# Tuning a minibinder for a Nocardiopsis toxin

The target is a RelE/ParE family toxin of a type II toxin-antitoxin system from Nocardiopsis.

Target sequence: MTTPNRRHRRLMPFGPAPGQTRLLTLELEPEVEAKLDAIREDEYVVVLRLAEMLALMGRRLTEPQAKPLGEGVYELRPGAWRLTYWFPSEDRIVFLTMFRKQRDRDTRQVTYAKSTRKRCEREHFAADPHGSWFDRPREEK

Starting binder: MKEKEFFLKLLQKINEELDRHKDEIIFLQKNGADKEEIEKAKDKFEEGYEKLKKFLSGEYYEPFNFKLIN

Backbone model:
């Protein structure tokens, strides 16, 4: 049975909107979406701010905030978290995987990110500009 | 807890500063400002991000012994 094609969700606050013509669209693989929903709010704030920097800077973002992993995959480094990503087009960024920094485990995560990129490219579609956006509900305290 | 309220107020202030730098970058880009001026605005955003990172890690508040609460 063929798996239906999947569309990514966009990460607020950036994306194509009236008056924001130079920002890259940030899109999420489902596992990244799940992680973003689950992390602490103080961690989420840091992730969101670095993601905003990525959307503003695009391919120019480099060490210490980001680094290449090879095969067109990059790693964003917000605090203790790592998000891997790639550029499917000049206007889009897709976050592929998300994990906490761990000693002696980065090679496995790099391999997984590269595999995820290939699956993403083969099976997943760009976010629907008219679809829902990932927006994390505000927590009391 | 008043310590939590103080922490959240400072966090809000840091975030507001970051929002101002973000808006400045966008404004300069839309209005075709010099590359040097745009890069300086990006530098301010990066500096604000480092401030946020240090704040949340506790580096700014080590003498005050603040804790992050989920």
């Amino acid at each position: 049975m063929t798996t239906p094609n999947r569309r990514h969700r966009r990460l607020m606050p950036f994306g194509p909107a009236p008056g924001q013509t130079r920002l890259l669209t940030l899109e999420l693989e489902p596992e990244v979406e799940a992680k973003l929903d689950a992390i602490r709010e103080d961690e989420y704030v840091v992730v969101l701010r670095l993601a905003e920097m990525l959307a503003l800077m695009g391919r120019r973002l480099t060490e210490p905030q980001a680094k290449p992993l090879g095969e067109g995959v990059y790693e964003l480094r917000p605090g203790a978290w790592r998000l891997t990503y790639w550029f499917p087009s000049e206007d889009r960024i897709v976050f592929l995987t998300m994990f906490r920094k761990q000693r002696d485990r980065d090679t496995r995560q790099v391999t997984y990110a590269k595999s995820t990129r290939k699956r993403c490219e083969r099976e997943h579609f760009a976010a629907d500009p008219h679809g829902s956006w990932f927006d994390r509900p505000r927590e009391e305290k | 807890m008043k310590e939590k309220e103080f922490f959240l107020k400072l966090l809000q202030k840091i975030n507001e500063e970051l929002d101002r730098h973000k808006d400045e970058i966008i404004f300069l880009q839309k209005n075709g400002a010099d590359k040097e001026e745009i890069e300086k605005a990006k530098d301010k955003f990066e500096e604000g991000y480092e401030k946020l990172k240090k704040f949340l890690s506790g580096e700014y508040y080590e003498p005050f012994n603040f804790k992050l609460i989920n």

Every structure and outcome here is a computed prediction, untested by experiment.

(1) The starting binder is our template, meaning the best design so far. It has no reliably modelled position on the target, so no contacts can be assigned to its Leu18, in helix 1. Is tyrosine in place of Leu18 a help, a hindrance, or neither? Result: a predicted hindrance. The mutant cannot be placed reliably either, which leaves the cause unclear.

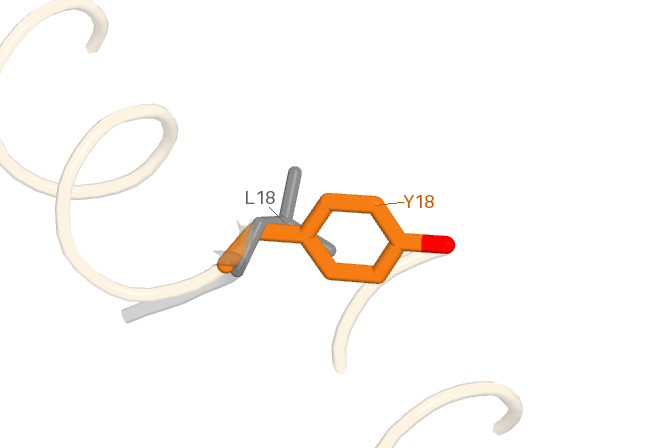
Tyrosine in place of Leu18, with the old binder laid onto the new pose, the old side chain gray and the new one orange; target residues, blue in these close-ups, are too distant to appear. Here and below, any dashes link polar atoms that lie close in one sampled model; some don't hold up in repeat predictions, and the text doesn't count them.

(2) This mutant puts valine in place of Phe45 and lysine in place of Leu56, two binder residues in helix 2 with no known partners. Briefly, what happens to binding? Result: it is predicted to suffer. The pose stays uncertain. Both replacements give up hydrophobic surface, but no contacts tie that to the decline.

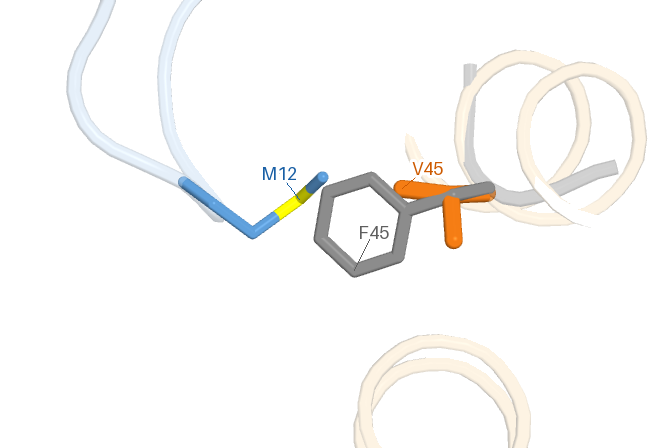
Valine in place of Phe45 near target Met12, with the old binder laid onto the new pose.

(3) Also in helix 2, and also without assignable contacts, are binder Glu46 and Tyr49. Is the binder worse with glutamine in place of Glu46 and phenylalanine in place of Tyr49? Result: no, it is expected to bind about the same. Removing a charge and a hydroxyl preserves much of each residue's shape and leaves the docking unresolved. The template stays.

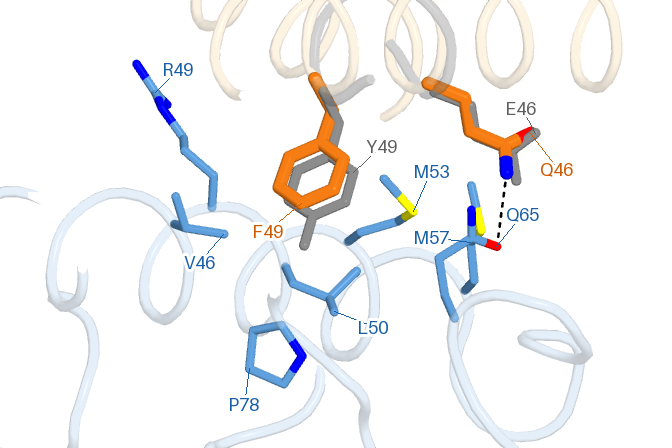
Glutamine at 46 and phenylalanine at 49, with target Val46, Arg49, Leu50, Met53 and Gln65.

(4) Next come valine in place of the binder's Lys30, in helix 1, and threonine in place of its Phe45, neither with established contacts. Is this an improvement? Result: no, a predicted regression. Both new side chains branch close to the backbone, which helices tend to dislike, though without a dependable pose that explanation is a guess.

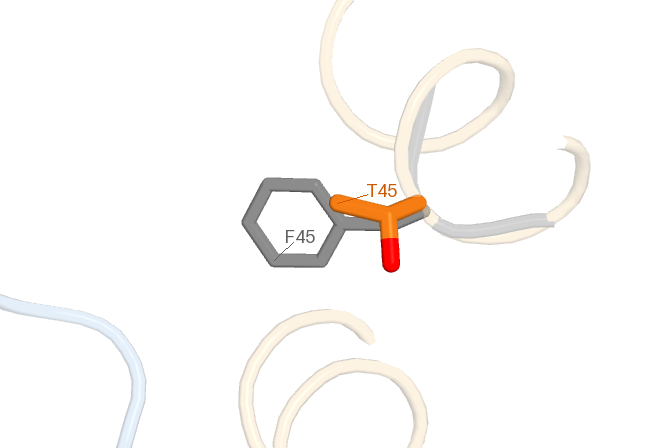
Threonine in place of Phe45, with the old binder laid onto the new pose and no target residue in range.

(5) Binder Lys4 and Ile26 lie in helix 1, their partners unknown. Which way, if any, does binding move with glutamine in place of Lys4 and asparagine in place of Ile26? Result: downward, in the prediction. The mutant has no trustworthy pose to show which replacement matters.

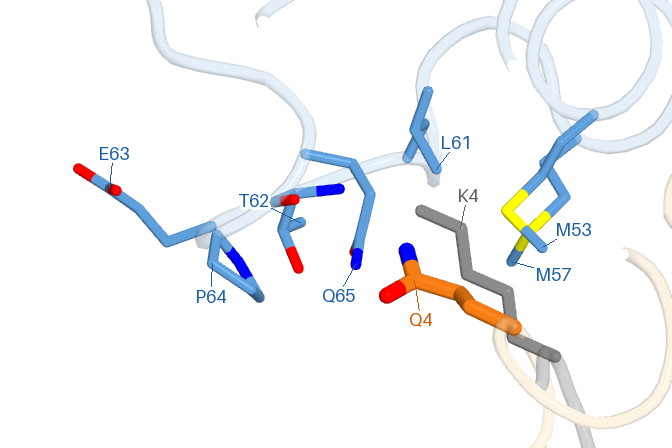
Glutamine in place of Lys4, with the old binder laid onto the new pose near target Met53, Met57 and Leu61 to Gln65.

(6) Binder Lys30 still has no defined contacts. What is the verdict on asparagine in place of Lys30, alone? Result: neither help nor hindrance to predicted binding. The asparagine only grazes target Gln20, apparently too little to matter, and the starting binder remains the template.

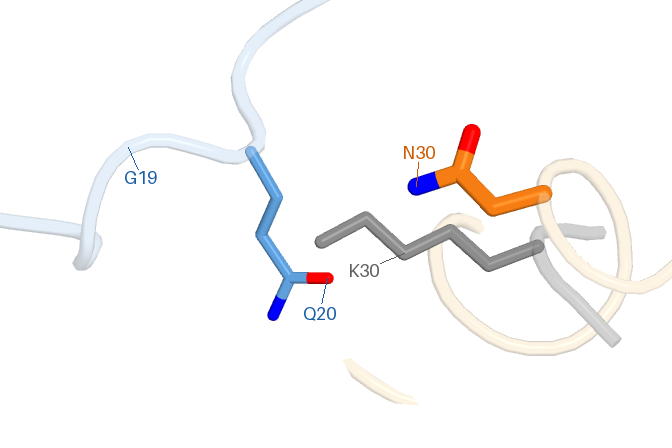
Asparagine in place of Lys30, with target Gly19 and Gln20.

(7) Now the binder takes glutamate in place of Lys53, in helix 2, and glutamine in place of Phe66, in helix 3. Neither original has a known partner. The effect on binding? Result: a large predicted improvement, making this the new template. The binder now has a credible pose, with its Glu53 hydrogen-bonded to the backbone of target Gly79 and its Gln66 making no lasting contact. A carboxylate can accept a hydrogen bond from a backbone amide, as lysine's side chain cannot, and may suit a loop that also carries target Arg77. Still, neither replacement is tested separately.

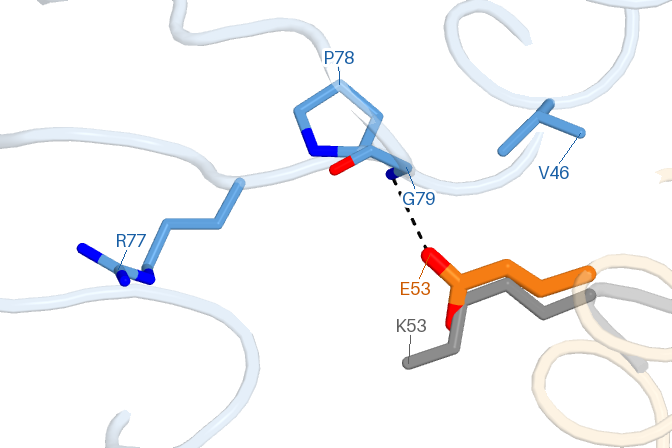
Glutamate in place of Lys53, with target Val46, Arg77, Pro78 and Gly79.

(8) In the new template, Asn15 of helix 1 makes side-chain and backbone hydrogen bonds with target Arg49, while binder Tyr49 nestles among target Val46, Arg49, Leu50 and Met53. Does it bind worse with threonine in place of Asn15 and tryptophan in place of Tyr49? Result: yes, far worse by prediction. The pose becomes unreliable. Threonine may fall short of the arginine, or the larger ring may fit less well.

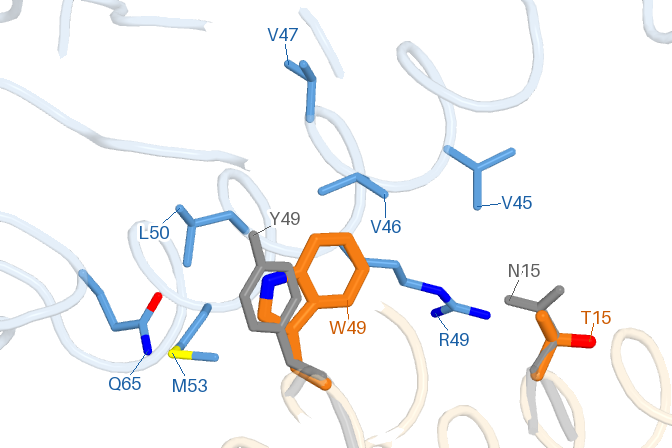
Threonine at 15 and tryptophan at 49, laid onto the earlier pose with target Val45, Val46, Arg49, Leu50 and Met53.

(9) Binder Lys22, in helix 1, forms a salt bridge with target Glu52 and leans on target Leu56, close to the like charge of target Arg49. The binder's own Leu56 rests against target Asp42 and Val45. Are isoleucine in place of Lys22 and methionine in place of Leu56 an improvement? Result: no, a large computed regression, with no dependable pose left. The salt bridge may be worth more than relief from repulsion, although the methionine could also be responsible.

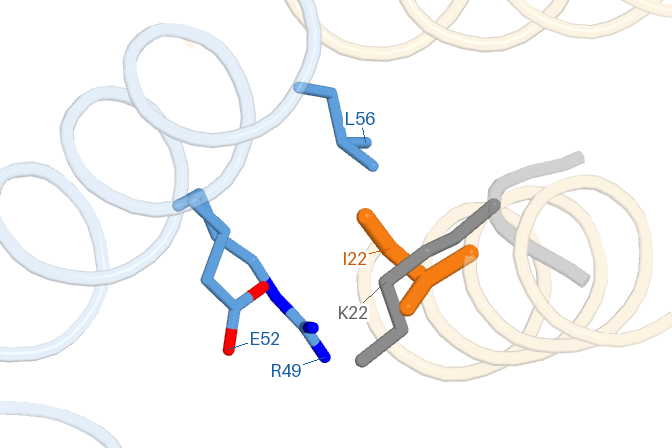
Isoleucine in place of Lys22, with target Arg49, Glu52 and Leu56.

(10) Along binder helix 2, Glu46 lies against target Met53, and Leu52 against target Val45 and Arg49. Where do alanine in place of Glu46 and asparagine in place of Leu52 take binding? Result: sharply downward in the model. The docking turns uncertain. One side chain is cut short and the other made polar, so both probably offer less nonpolar surface to the target helix.

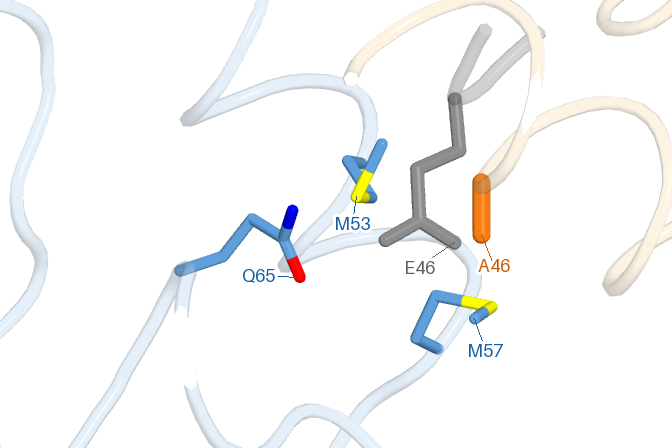
Alanine in place of Glu46, with target Met53, Met57 and Gln65.

(11) In helix 1, binder Gln29 touches target Arg22, and binder Lys30 touches target Gln20. Do alanine in place of Gln29 and asparagine in place of Lys30 help or hinder? Result: neither, really, as far as the prediction goes. The alanine skims target Gln20, Arg22 and Leu23, the asparagine skims target Ala17 and Gln20, and binder Leu56 loses touch with target Val45. These contacts seem peripheral. The template is unchanged.

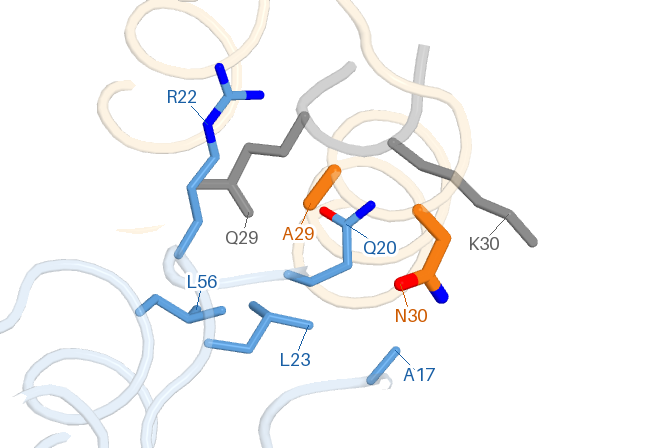
Alanine at 29 and asparagine at 30, with target Ala17, Gln20, Arg22 and Leu23.

(12) The template's Leu18 sits against target Arg49, and its Phe45 against target Met53. In short, what do histidine in place of Leu18 and valine in place of Phe45 do to binding? Result: they are predicted to impair it badly. The mutant cannot be docked with confidence. Valine probably cannot cover the methionine as a broad ring does, but histidine may contribute too.

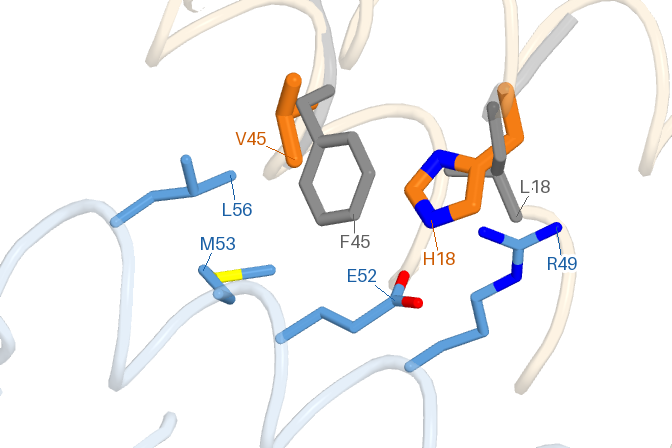
Histidine at 18 and valine at 45, laid onto the earlier pose with target Arg49, Glu52, Met53 and Leu56.

(13) Binder Asp23, in helix 1, has no persistent target contact. Binder Lys42, in helix 2, touches target Met57 and sits near the positive target Arg60. Is binding worse with asparagine in place of Asp23 and methionine in place of Lys42? Result: no, it is predicted to be better, and this mutant becomes the template. Asn23 remains without a partner, while Met42 keeps the contact with target Met57. Shedding the like charge is a plausible reason, though the two replacements are not separated.

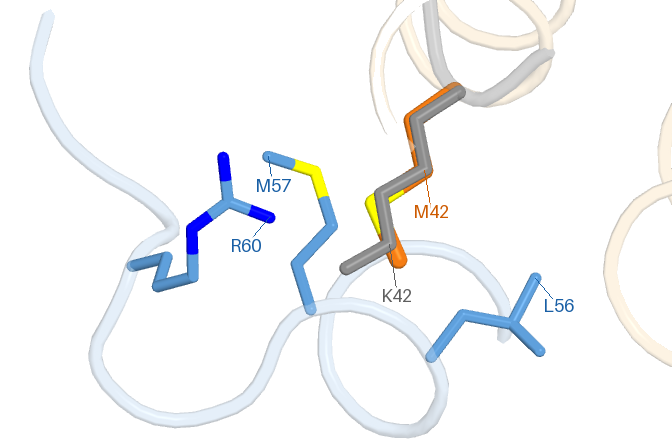
Methionine in place of Lys42, with target Leu56, Met57 and Arg60.

(14) Binder Leu18 still rests on target Arg49. Is tyrosine in place of Leu18 an improvement on this template? Result: no, a modelled regression. The tyrosine stays against that arginine and hydrogen-bonds to its backbone. Binder Met42, Phe45 and Glu53 also pick up target Arg60, Leu56 and Val46, respectively. However, binder Asn15 loses its backbone hydrogen bond with target Arg49. That trade may be unfavorable, but the contacts do not fully explain the drop.

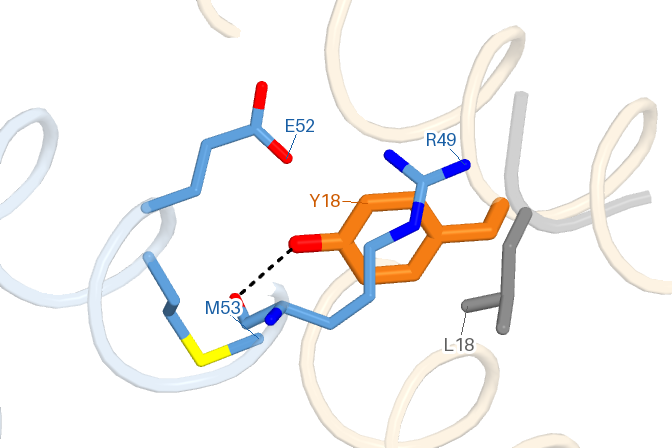
Tyrosine in place of Leu18, with target Arg49, Glu52 and Met53.

(15) The template's Met42 lies against target Met57. In which direction does valine in place of Met42 move binding? Result: downward, as computed. Valine reaches the same target residue, so the difference is subtler than a lost partner. Being short and branched, it may fit less snugly or support the helix less well.

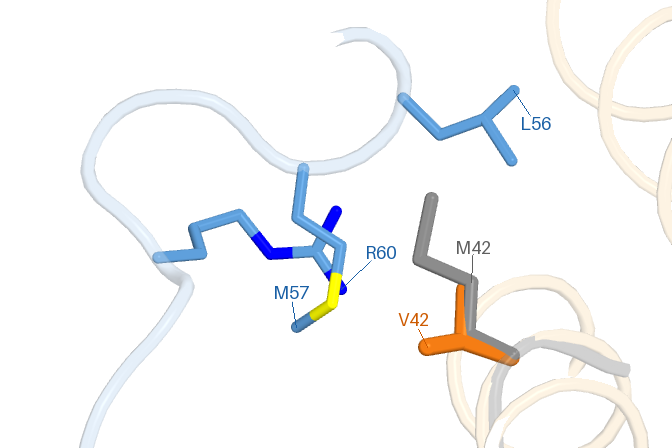
Valine in place of Met42, with target Leu56, Met57 and Arg60.

(16) Binder Phe45 and Glu46 both press on target Met53, and the glutamate also hydrogen-bonds to target Gln65. What is the verdict on glycine in place of Phe45 with aspartate in place of Glu46? Result: a major predicted hindrance. No convincing pose survives. Glycine removes the ring and tends to loosen helices, while aspartate shortens the acid's reach. Every mutant that shrinks Phe45 has fared worse, though always with a second replacement.

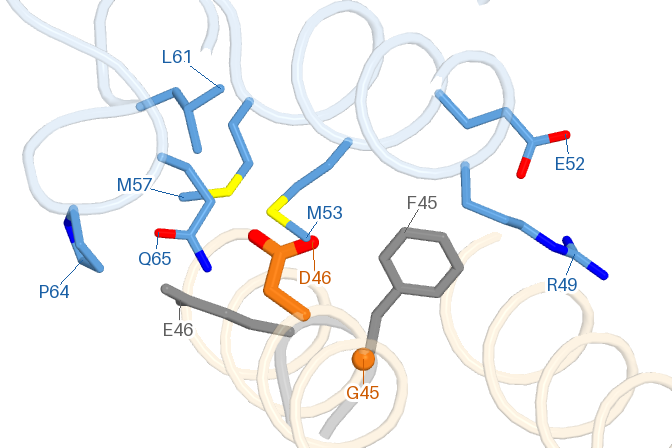
Glycine at 45 and aspartate at 46, laid onto the earlier pose with target Arg49, Met53, Met57 and Gln65.

(17) Binder Ile25, in helix 1, touches target Leu56, while binder Lys67, in helix 3, has no regular partner. How does binding respond to phenylalanine in place of Ile25 and tyrosine in place of Lys67? Result: it is predicted to improve, and both replacements join the template. Phe25 spans target Leu56 and Met57, and Tyr67 makes no stable contact. Binder Phe45 gains those same two partners, binder Glu53 gains target Val46, and binder Asn15 gives up its backbone bond with target Arg49. Fuller coverage of the hydrophobic patch is the likely benefit, although an indirect role for Tyr67 remains possible.

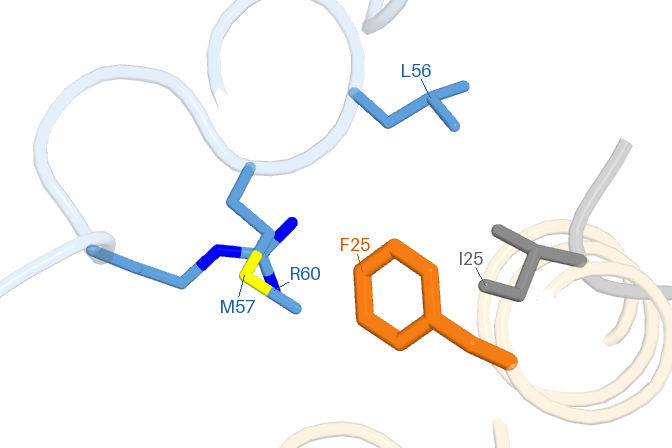
Phenylalanine in place of Ile25, with target Leu56, Met57 and Arg60.

(18) In this template too, Leu18 contacts target Arg49. Does tyrosine in place of Leu18 make it a worse binder? Result: no, it is expected to bind better, and becomes the template. Besides lying against target Arg49 and hydrogen-bonding to its backbone, the tyrosine now hydrogen-bonds to target Glu52, while binder Leu68 parts from target Asp42. Unlike in mutant 14, binder Asn15 has no backbone bond left to lose. Tyrosine seems to pay off only when the surrounding interface lets it make the extra bond at little cost.

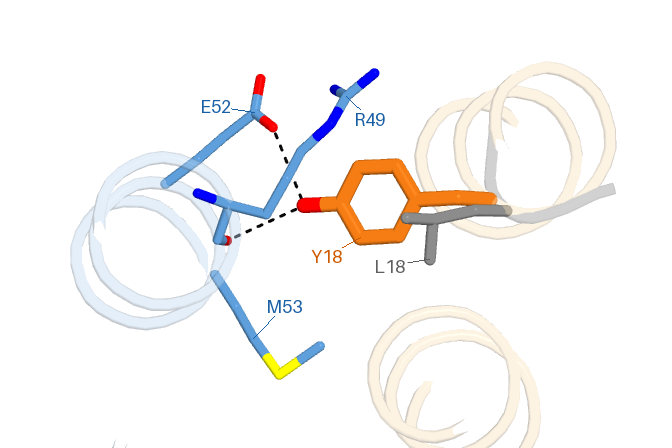
Tyrosine in place of Leu18 on the Phe25 template, with target Arg49, Glu52 and Met53.

(19) Binder Lys30 now has no consistent contact, and binder Tyr49 is surrounded by target Val46, Arg49, Leu50, Met53 and Gln65. Are asparagine in place of Lys30 and tryptophan in place of Tyr49 an improvement? Result: no, a predicted regression. The tryptophan keeps those neighbors, reaches target Pro78 and hydrogen-bonds to the backbone of target Val46. Binder Asn30 and Gln29 also hydrogen-bond to target Thr21 and Arg60, respectively. These gains do not explain the decline. Since Asn30 made little difference earlier and both Trp49 mutants fare worse, the bulkier ring is the likelier, though unproven, cause.

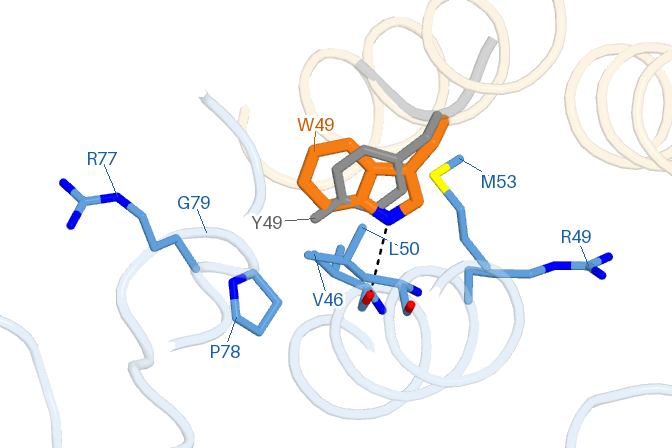
Tryptophan in place of Tyr49, with target Val46, Arg49, Leu50, Met53 and Pro78.

The best design is mutant 18, which has a confidently modelled interface and is predicted to bind far better than the starting binder. It carries Tyr18, Asn23, Phe25, Met42, Glu53, Gln66 and Tyr67.

Final binder: MKEKEFFLKLLQKINEEYDRHKNEFIFLQKNGADKEEIEKAMDKFEEGYEKLEKFLSGEYYEPFNQYLIN

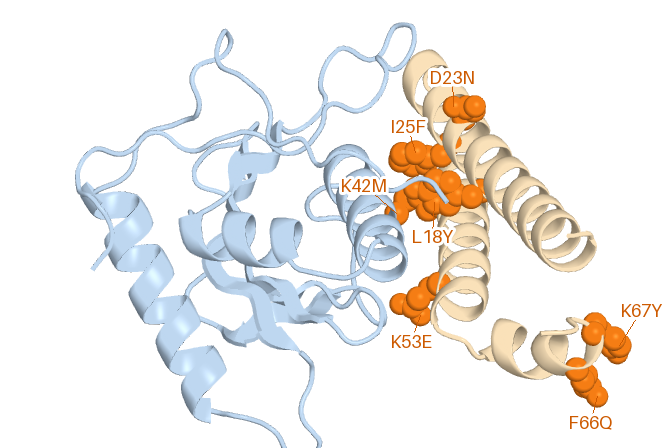
The final complex, with the target pale blue, the binder pale orange and the side chains that differ from the start as orange spheres.

The predictions favor a binder whose first two helices cover the target's helical face from Val45 to Met57. The nonpolar part of that face suits substantial side chains: binder Phe25, Ile26, Met42 and Phe45 around target Met53, Leu56 and Met57, binder Tyr49 among target Val46, Arg49, Leu50 and Met53, and binder Leu52 and Leu56 toward target Arg49, Val45 and Val46.

The polar groups favor matched partners. Binder Asn15 and Asp19 engage target Arg49, binder Lys22 pairs with target Glu52, and binder Tyr18, in the right setting, bridges both. Binder Glu46 lies on target Met53, binder Glu50 hydrogen-bonds to target Gln65, and binder Glu53 to the backbone of target Gly79.

On the binder, the predictions argue against valine at 42 and, less directly because the evidence comes from paired replacements, against lysine at 42 or 53, smaller residues at 45 or 46, tryptophan at 49, and losing Asn15, Lys22 or Leu52. Extra contacts alone do not ensure better predicted binding, and a replacement's value can change with its template.